The target was the NTF2-related export protein from Strongyloididae. Its site combined a helical surface with neighboring loops and a strand, and the binder was a nanobody (VHH).

Target sequence: MANEKYISVDEKVCEAATNFSRLFFHSFDGKRGALIQMFTLDNPTFVFNGQPYQGYDSIKQFLHDHPDTDHSINVLDGHQVDFNMGYTDPIHMVCSGRVRSGKCVKPFTSTFLLVKEDGLHRAKAVQMRYLY

Starting nanobody: EVQLLESGGGEVQPGGSLRLSCAASGFIFSDFIMSWYRQAPGKQREWVSHIVFDIMTNYAESVKGRFTISRDNAKNTLYLQMSSLRAEDTAVYYCARWEDKGGRRTIVWGQGTLVTVKP

A model of the two together, with the target as the first chain:
Amino acid sequence: MANEKYISVDEKVCEAATNFSRLFFHSFDGKRGALIQMFTLDNPTFVFNGQPYQGYDSIKQFLHDHPDTDHSINVLDGHQVDFNMGYTDPIHMVCSGRVRSGKCVKPFTSTFLLVKEDGLHRAKAVQMRYLY
Amino acid sequence: EVQLLESGGGEVQPGGSLRLSCAASGFIFSDFIMSWYRQAPGKQREWVSHIVFDIMTNYAESVKGRFTISRDNAKNTLYLQMSSLRAEDTAVYYCARWEDKGGRRTIVWGQGTLVTVKP
Repeated sequence: MANEKYISVDEKVCEAATNFSRLFFHSFDGKRGALIQMFTLDNPTFVFNGQPYQGYDSIKQFLHDHPDTDHSINVLDGHQVDFNMGYTDPIHMVCSGRVRSGKCVKPFTSTFLLVKEDGLHRAKAVQMRYLY
Repeated sequence: EVQLLESGGGEVQPGGSLRLSCAASGFIFSDFIMSWYRQAPGKQREWVSHIVFDIMTNYAESVKGRFTISRDNAKNTLYLQMSSLRAEDTAVYYCARWEDKGGRRTIVWGQGTLVTVKP
């Protein structure tokens, strides 16, 4: 009874997190102009190395100005979250790995709050930090 | 000048198949997530399927296993292959694209193509 529910939810959460991570970093590295489509309907947030970018226009400008990158994900965790904000299927996702920018390769970490809109998980909040 | 033009609708018997097409112009087609929606008479428009670039497809539960979304980026065309059609699939089908304008997400719609599954 309860075990079947949690097993099914865990499988869907893992699949959603894996799919989102693939789409997000594929777009970040190779389709940067299209990446904004991976963000939610209203007022998403992106925090990069402590600097916040609020809303579509601010995030779009940050993404446009950000150097070319190649992210490799080593660790990915996701779990369903429960909060009373009216979001459908909210997921908290954490990933880490390495990013190449120019000649430099750095470790990075990133966290995401994902919500589902018309069959697609999108980022409501992203925090990303490149480590030196 | 974004334009989406659906075609391929018509009448079909239950269990039949149809292939819908959507010709796209006025934007870089390959850069966009493309979707199909449908609206049955007297009901709200509902999401049917989307295709995320060339990477991933998803379907509403009511059509999973029967419908297949695809795209041809060289022809700027989105497709929906519908099989095992049922009476409840009768609707106007719309091609759709998301648009980011003025800090708001909006949807650009085609004119729609009618699919009628005869009882």

All structures here were modeled, so read every effect on binding as a prediction, not a measurement. Numbering is sequential along each chain and follows no antibody scheme.

In the starting model, the binder's CDR1 made polar contacts with target Lys31 and Gln37, while CDR2 laid hydrophobic side chains against Leu23, His26 and Ala34. Binder Tyr37, Trp47 and His50 gathered around the target loop carrying Asp118, and CDR3 reached target Leu41, Tyr56 and Arg122. Each variant was compared with the baseline, meaning the best design up to that point.

G103Y, in CDR3, was predicted to be neutral. Neither the glycine nor the tyrosine kept a consistent contact with the target, so the added ring apparently had nothing to engage. The starting design remained the baseline.

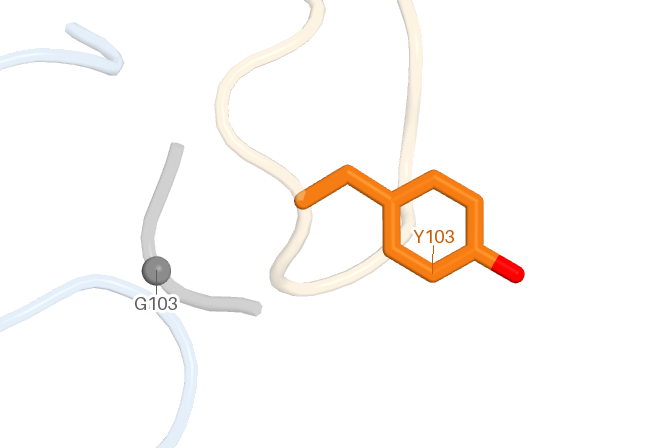
G103Y is shown with the old binder laid onto the new pose, the old residue in gray and the new in orange; target residues, blue in other close-ups, are too distant to appear. Only one of the repeated predictions is pictured each time, with dashes for its possible hydrogen bonds; the text counts only contacts that most of the models share.

The CDR1 replacement F32L underperformed in silico and was dropped. Both residues only grazed target Gln37, but with leucine, binder Tyr37 no longer rested against target Asp118. The phenylalanine may have helped indirectly, by supporting the shape of its loop.

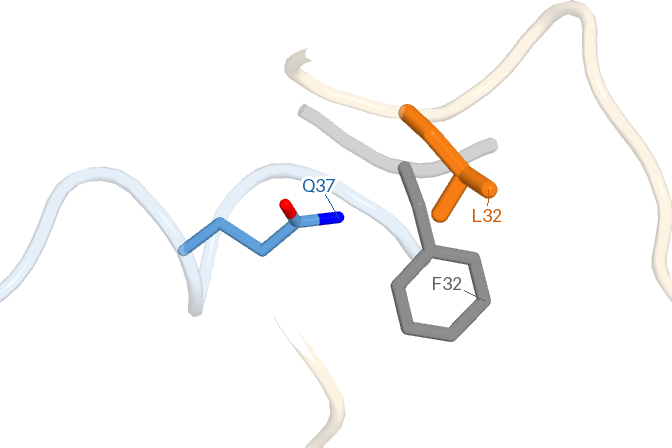
F32L is shown beside target Gln37.

For V52N, in CDR2, the predicted effect was strongly negative. Val52 had sat against target Leu23, and with asparagine the complex could not be modeled reliably. An amide is costly to bury without hydrogen-bond partners, which may explain its poor fit beside a leucine. Valine stayed.

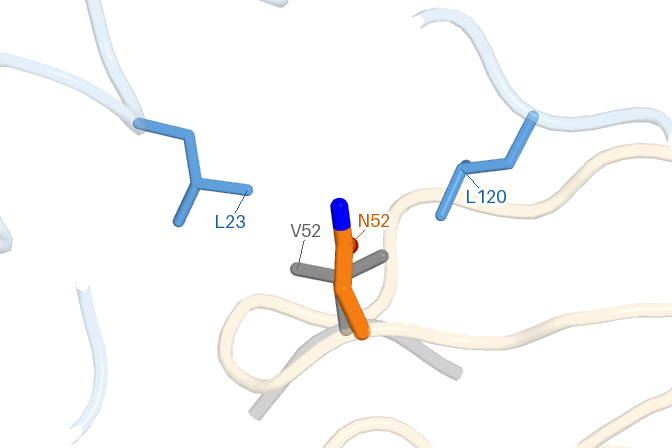
V52N is shown with target Leu23 and Leu120.

Predicted affinity fell with D31N, in CDR1. Asn31 preserved the backbone hydrogen bond to target Gln37 but lost the aspartate's salt bridge to target Lys31. Because the two side chains are nearly the same shape, the missing charge was the likely cause, and the baseline kept Asp31.

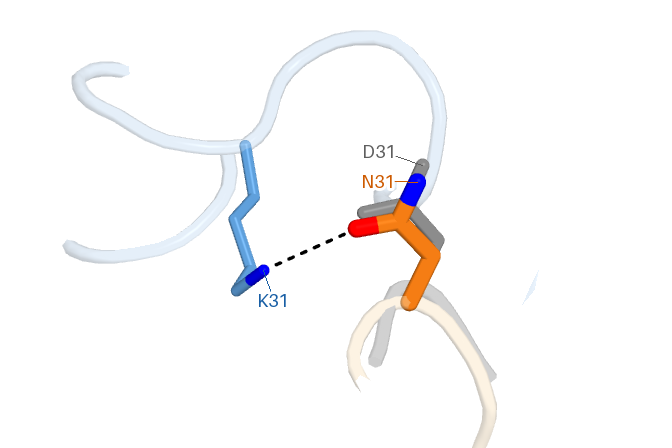
D31N is shown next to target Lys31.

Together, the CDR1 replacements F32W and I33D were computed to be highly unfavorable. Phe32 had brushed target Gln37, while Ile33 had leaned on that residue and formed a backbone hydrogen bond with it. The variant yielded no dependable binding geometry and was discarded. The larger ring, the new charge or both could have been responsible.

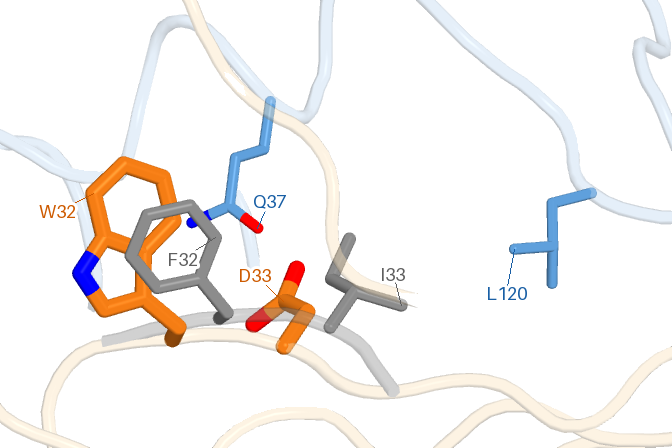
F32W and I33D are shown with target Gln37 and Leu120.

Pairing D31N with the CDR2 replacement F53L was predicted to be deleterious. Binder Asn31 still bonded to Gln37 through the backbone, but offered target Lys31 a hydrogen bond in place of the salt bridge. Phe53 had lain against target Lys31 and Ala34, whereas Leu53 only skimmed His26, Ser27 and Ala34. Binder Tyr37 also lost its packing against Asp118. Since D31N had underperformed alone, the leucine's share was unclear, and neither replacement was kept.

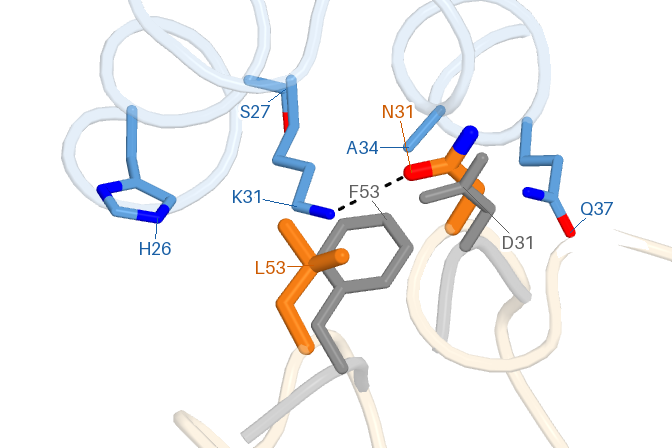
D31N and F53L are shown with target His26, Ser27, Lys31, Ala34 and Gln37.

D100F, in CDR3, outperformed the baseline in silico. The aspartate had touched only target Tyr56, while the phenylalanine nestled against Ile36, Gln37 and Tyr56. Elsewhere, binder Val52 gained contact with target Leu120. A patch lined by isoleucine and tyrosine probably suited an aromatic ring better than a carboxylate, which prefers to stay hydrated. This variant became the baseline.

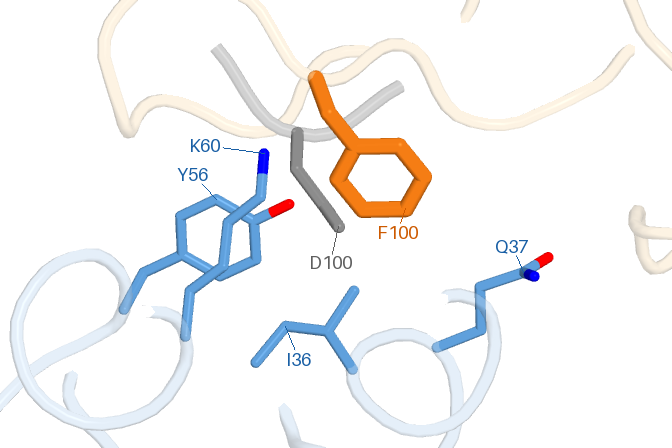
D100F is shown among target Ile36, Gln37, Tyr56 and Lys60.

With I33V, in CDR1, predicted affinity fell sharply. Valine retained both the backbone hydrogen bond and the packing with target Gln37. Farther away, binder Trp47 lost a hydrogen bond to the backbone of target Asp118, and binder Trp98 gained contact with that aspartate. These shifts did not readily explain so large a penalty for removing one carbon. Ile33 was retained.

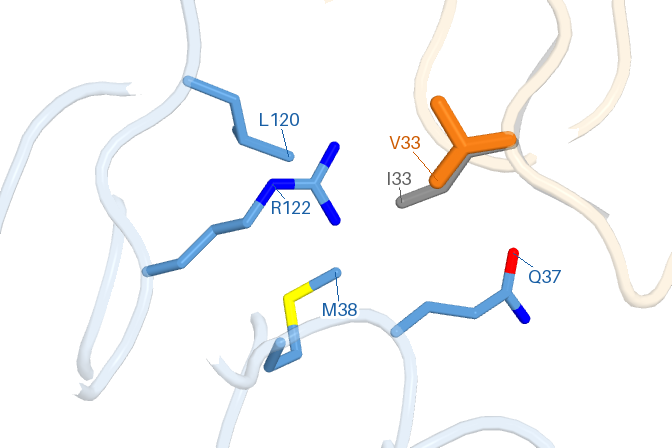
I33V is shown with target Gln37, Met38, Leu120 and Arg122.

The CDR2 replacement I55R was predicted to be strongly deleterious. Ile55 had covered target Leu23 and His26, but arginine found no lasting partner. Binder Ser30 gained a backbone hydrogen bond to target Lys31, while Val52 parted from target Leu120 and Phe100 from target Ile36. A long, charged side chain seemed a poor substitute on this hydrophobic patch, and the baseline stood.

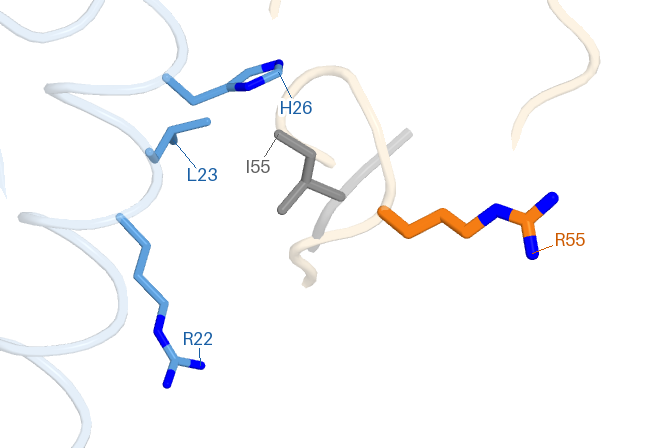
I55R is shown with target Arg22, Leu23 and His26.

A variant combining D31S and I33V in CDR1 underperformed by a wide margin in silico and was set aside. The original residues had supplied the salt bridge to target Lys31 and backbone hydrogen bonds to Gln37; the new pair gave no trustworthy model of the complex. I33V had been very costly alone, so any added harm from serine could not be separated out.

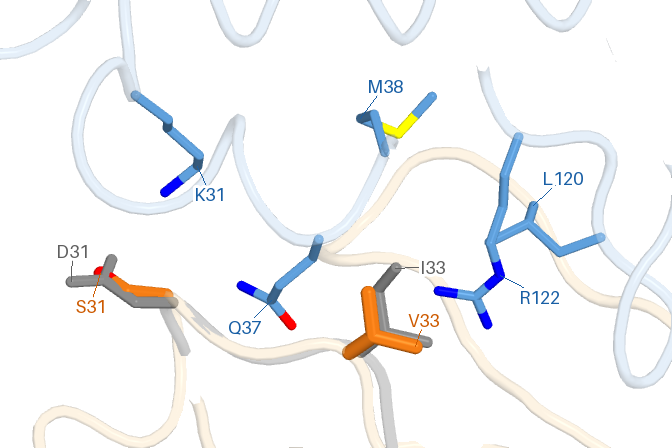
D31S and I33V are shown with target Lys31, Gln37, Met38, Leu120 and Arg122.

On its own, I33D was computed to be highly unfavorable. Where Ile33 had fitted against target Gln37, aspartate left the binder without a reliable placement, and it was not adopted. This replacement could thus have accounted for the earlier result with F32W. With both valine and aspartate faring badly, the position appeared to need isoleucine's size and shape as well as its nonpolar character.

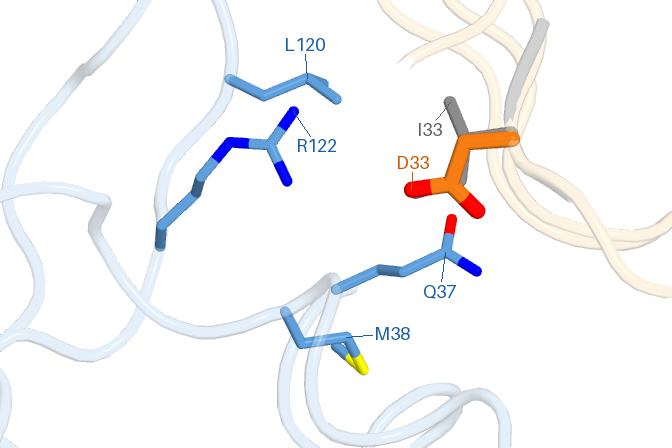
I33D is shown with target Gln37, Met38, Leu120 and Arg122.

The predicted effect of F53H, in CDR2, was strongly negative. Phenylalanine had contacted target Lys31 and Ala34, but the histidine variant's binding mode was too uncertain to interpret. Histidine is smaller and more polar, suggesting that an aromatic ring alone was not enough and that a broad nonpolar face mattered. Phe53 stayed.

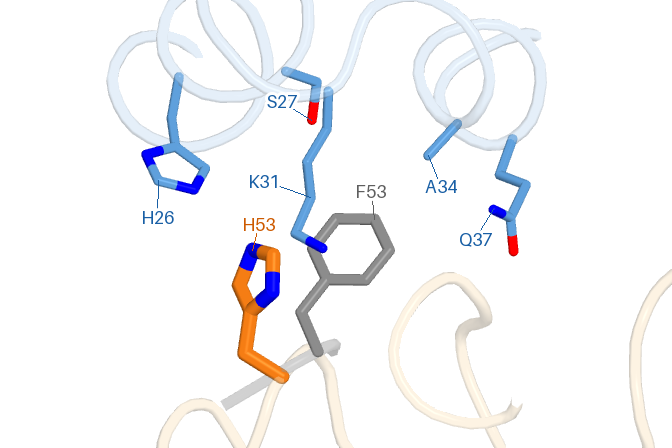
F53H is shown laid onto the earlier design's pose, with target His26, Ser27, Lys31, Ala34 and Gln37.

Predicted affinity rose with W98L, in CDR3. In the baseline, tryptophan had pressed against target Leu41 and Arg122, whereas leucine met Gln37 instead. The smaller side chain may have let the loop settle more comfortably, although the contacts alone did not establish why it helped. W98L joined D100F in the baseline.

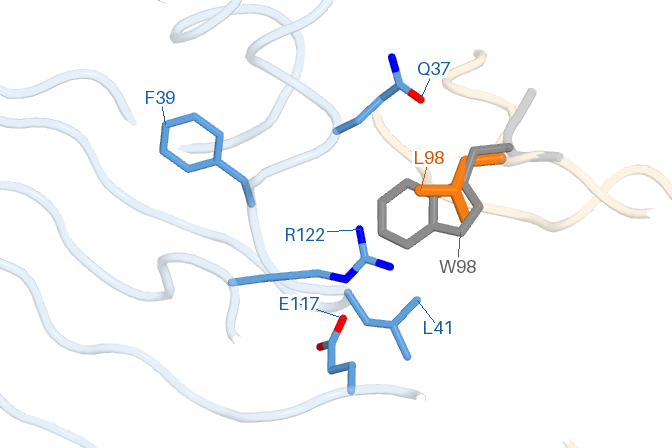
W98L is shown with target Gln37, Phe39, Leu41, Glu117 and Arg122.

F32Y in CDR1 and K101S in CDR3 were jointly predicted to be neutral. Tyr32 touched target Gln37 more lightly than phenylalanine had, and neither lysine nor serine at binder position 101 held a stable contact. Unless the two effects canceled, position 32 tolerated a similar aromatic ring better than it had tolerated leucine. The baseline was unchanged.

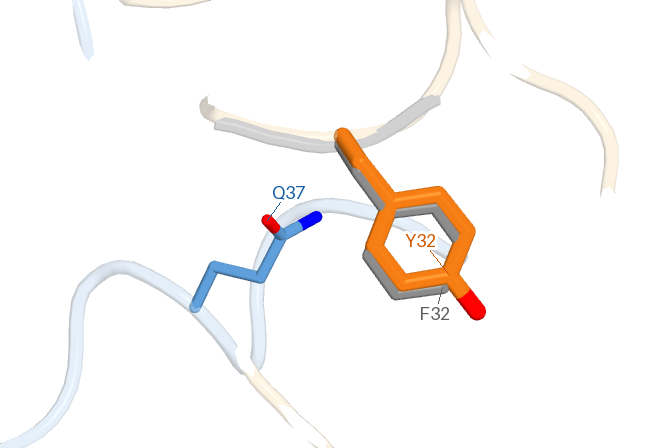
F32Y is shown beside target Gln37.

The CDR3 pair R105A and I107Y outperformed the baseline in silico. Arg105 had formed a hydrogen bond to the backbone of target Phe39 and a salt bridge with Glu117, but it also sat near the positive charge of target Arg122. Alanine gave up those interactions, kept the contacts with Leu41 and Tyr56, and made a backbone-to-backbone hydrogen bond with Leu41. Tyr107 added a hydrogen bond to target Asp118, where isoleucine had lacked a regular partner.

Other contacts shifted too. Binder Leu98 moved from target Gln37 to Leu41, Phe100 also reached Leu41, and Asp31 settled against target Lys31. Meanwhile, binder Val52 lost touch with Leu120, and Phe53 with Lys31. Relief of charge repulsion, closer backbone pairing and the tyrosine's hydrogen bond were all plausible contributors, but neither replacement was tested alone. Both were carried forward.

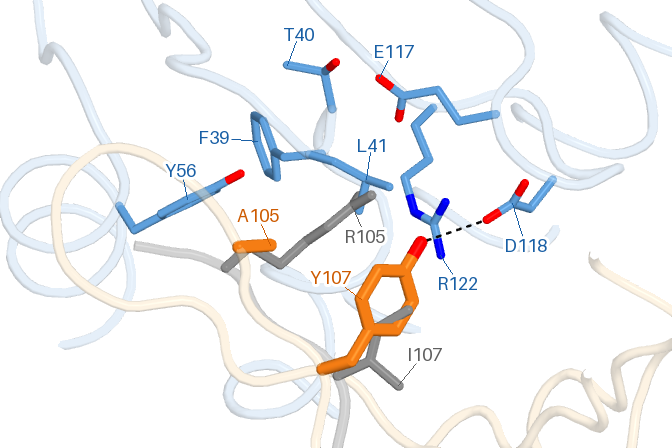
R105A and I107Y are shown with target Phe39, Thr40, Leu41, Tyr56, Glu117, Asp118 and Arg122.

The best design overall carried W98L, D100F, R105A and I107Y, and it far outperformed the starting nanobody in silico.

Final sequence: EVQLLESGGGEVQPGGSLRLSCAASGFIFSDFIMSWYRQAPGKQREWVSHIVFDIMTNYAESVKGRFTISRDNAKNTLYLQMSSLRAEDTAVYYCARLEFKGGRATYVWGQGTLVTVKP

Its interface was modeled with confidence and showed CDR3 running closely along the target. Binder Gly102, Gly103 and Ala105 paired their backbones with those of target Tyr56, Asn43 and Leu41, respectively. Binder Arg104 formed a salt bridge with Asp42, and Phe100 made a backbone hydrogen bond to Lys60.

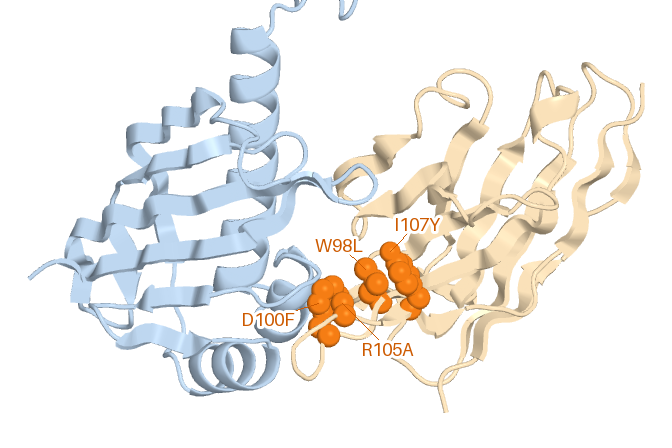
The final complex is shown with the target in pale blue, the binder in pale orange and the side chains that differ from the start as orange spheres.

For this target, the predictions favored a binder that kept its CDR1 and CDR2 anchors: a negative charge at position 31 facing target Lys31, isoleucine at 33 against Gln37, hydrophobic Val52 and Ile55 over Leu23, and phenylalanine at 53 beside Ala34. Phenylalanine or tyrosine appeared acceptable at 32. Binder Tyr37, Trp47 and His50 contacted the Asp118 loop in both the starting and final models, though they were never varied. The predictions argued against removing the charge at 31, using leucine at 32, shortening Ile33, or placing polar or charged side chains at 33, 52, 53 or 55.

The predicted gains all came from CDR3. There the models favored an aromatic residue at 100 against target Ile36 and Tyr56, leucine over tryptophan at 98, and, as a pair, a small uncharged residue at 105 beside target Leu41 with a tyrosine at 107 able to hydrogen-bond to Asp118.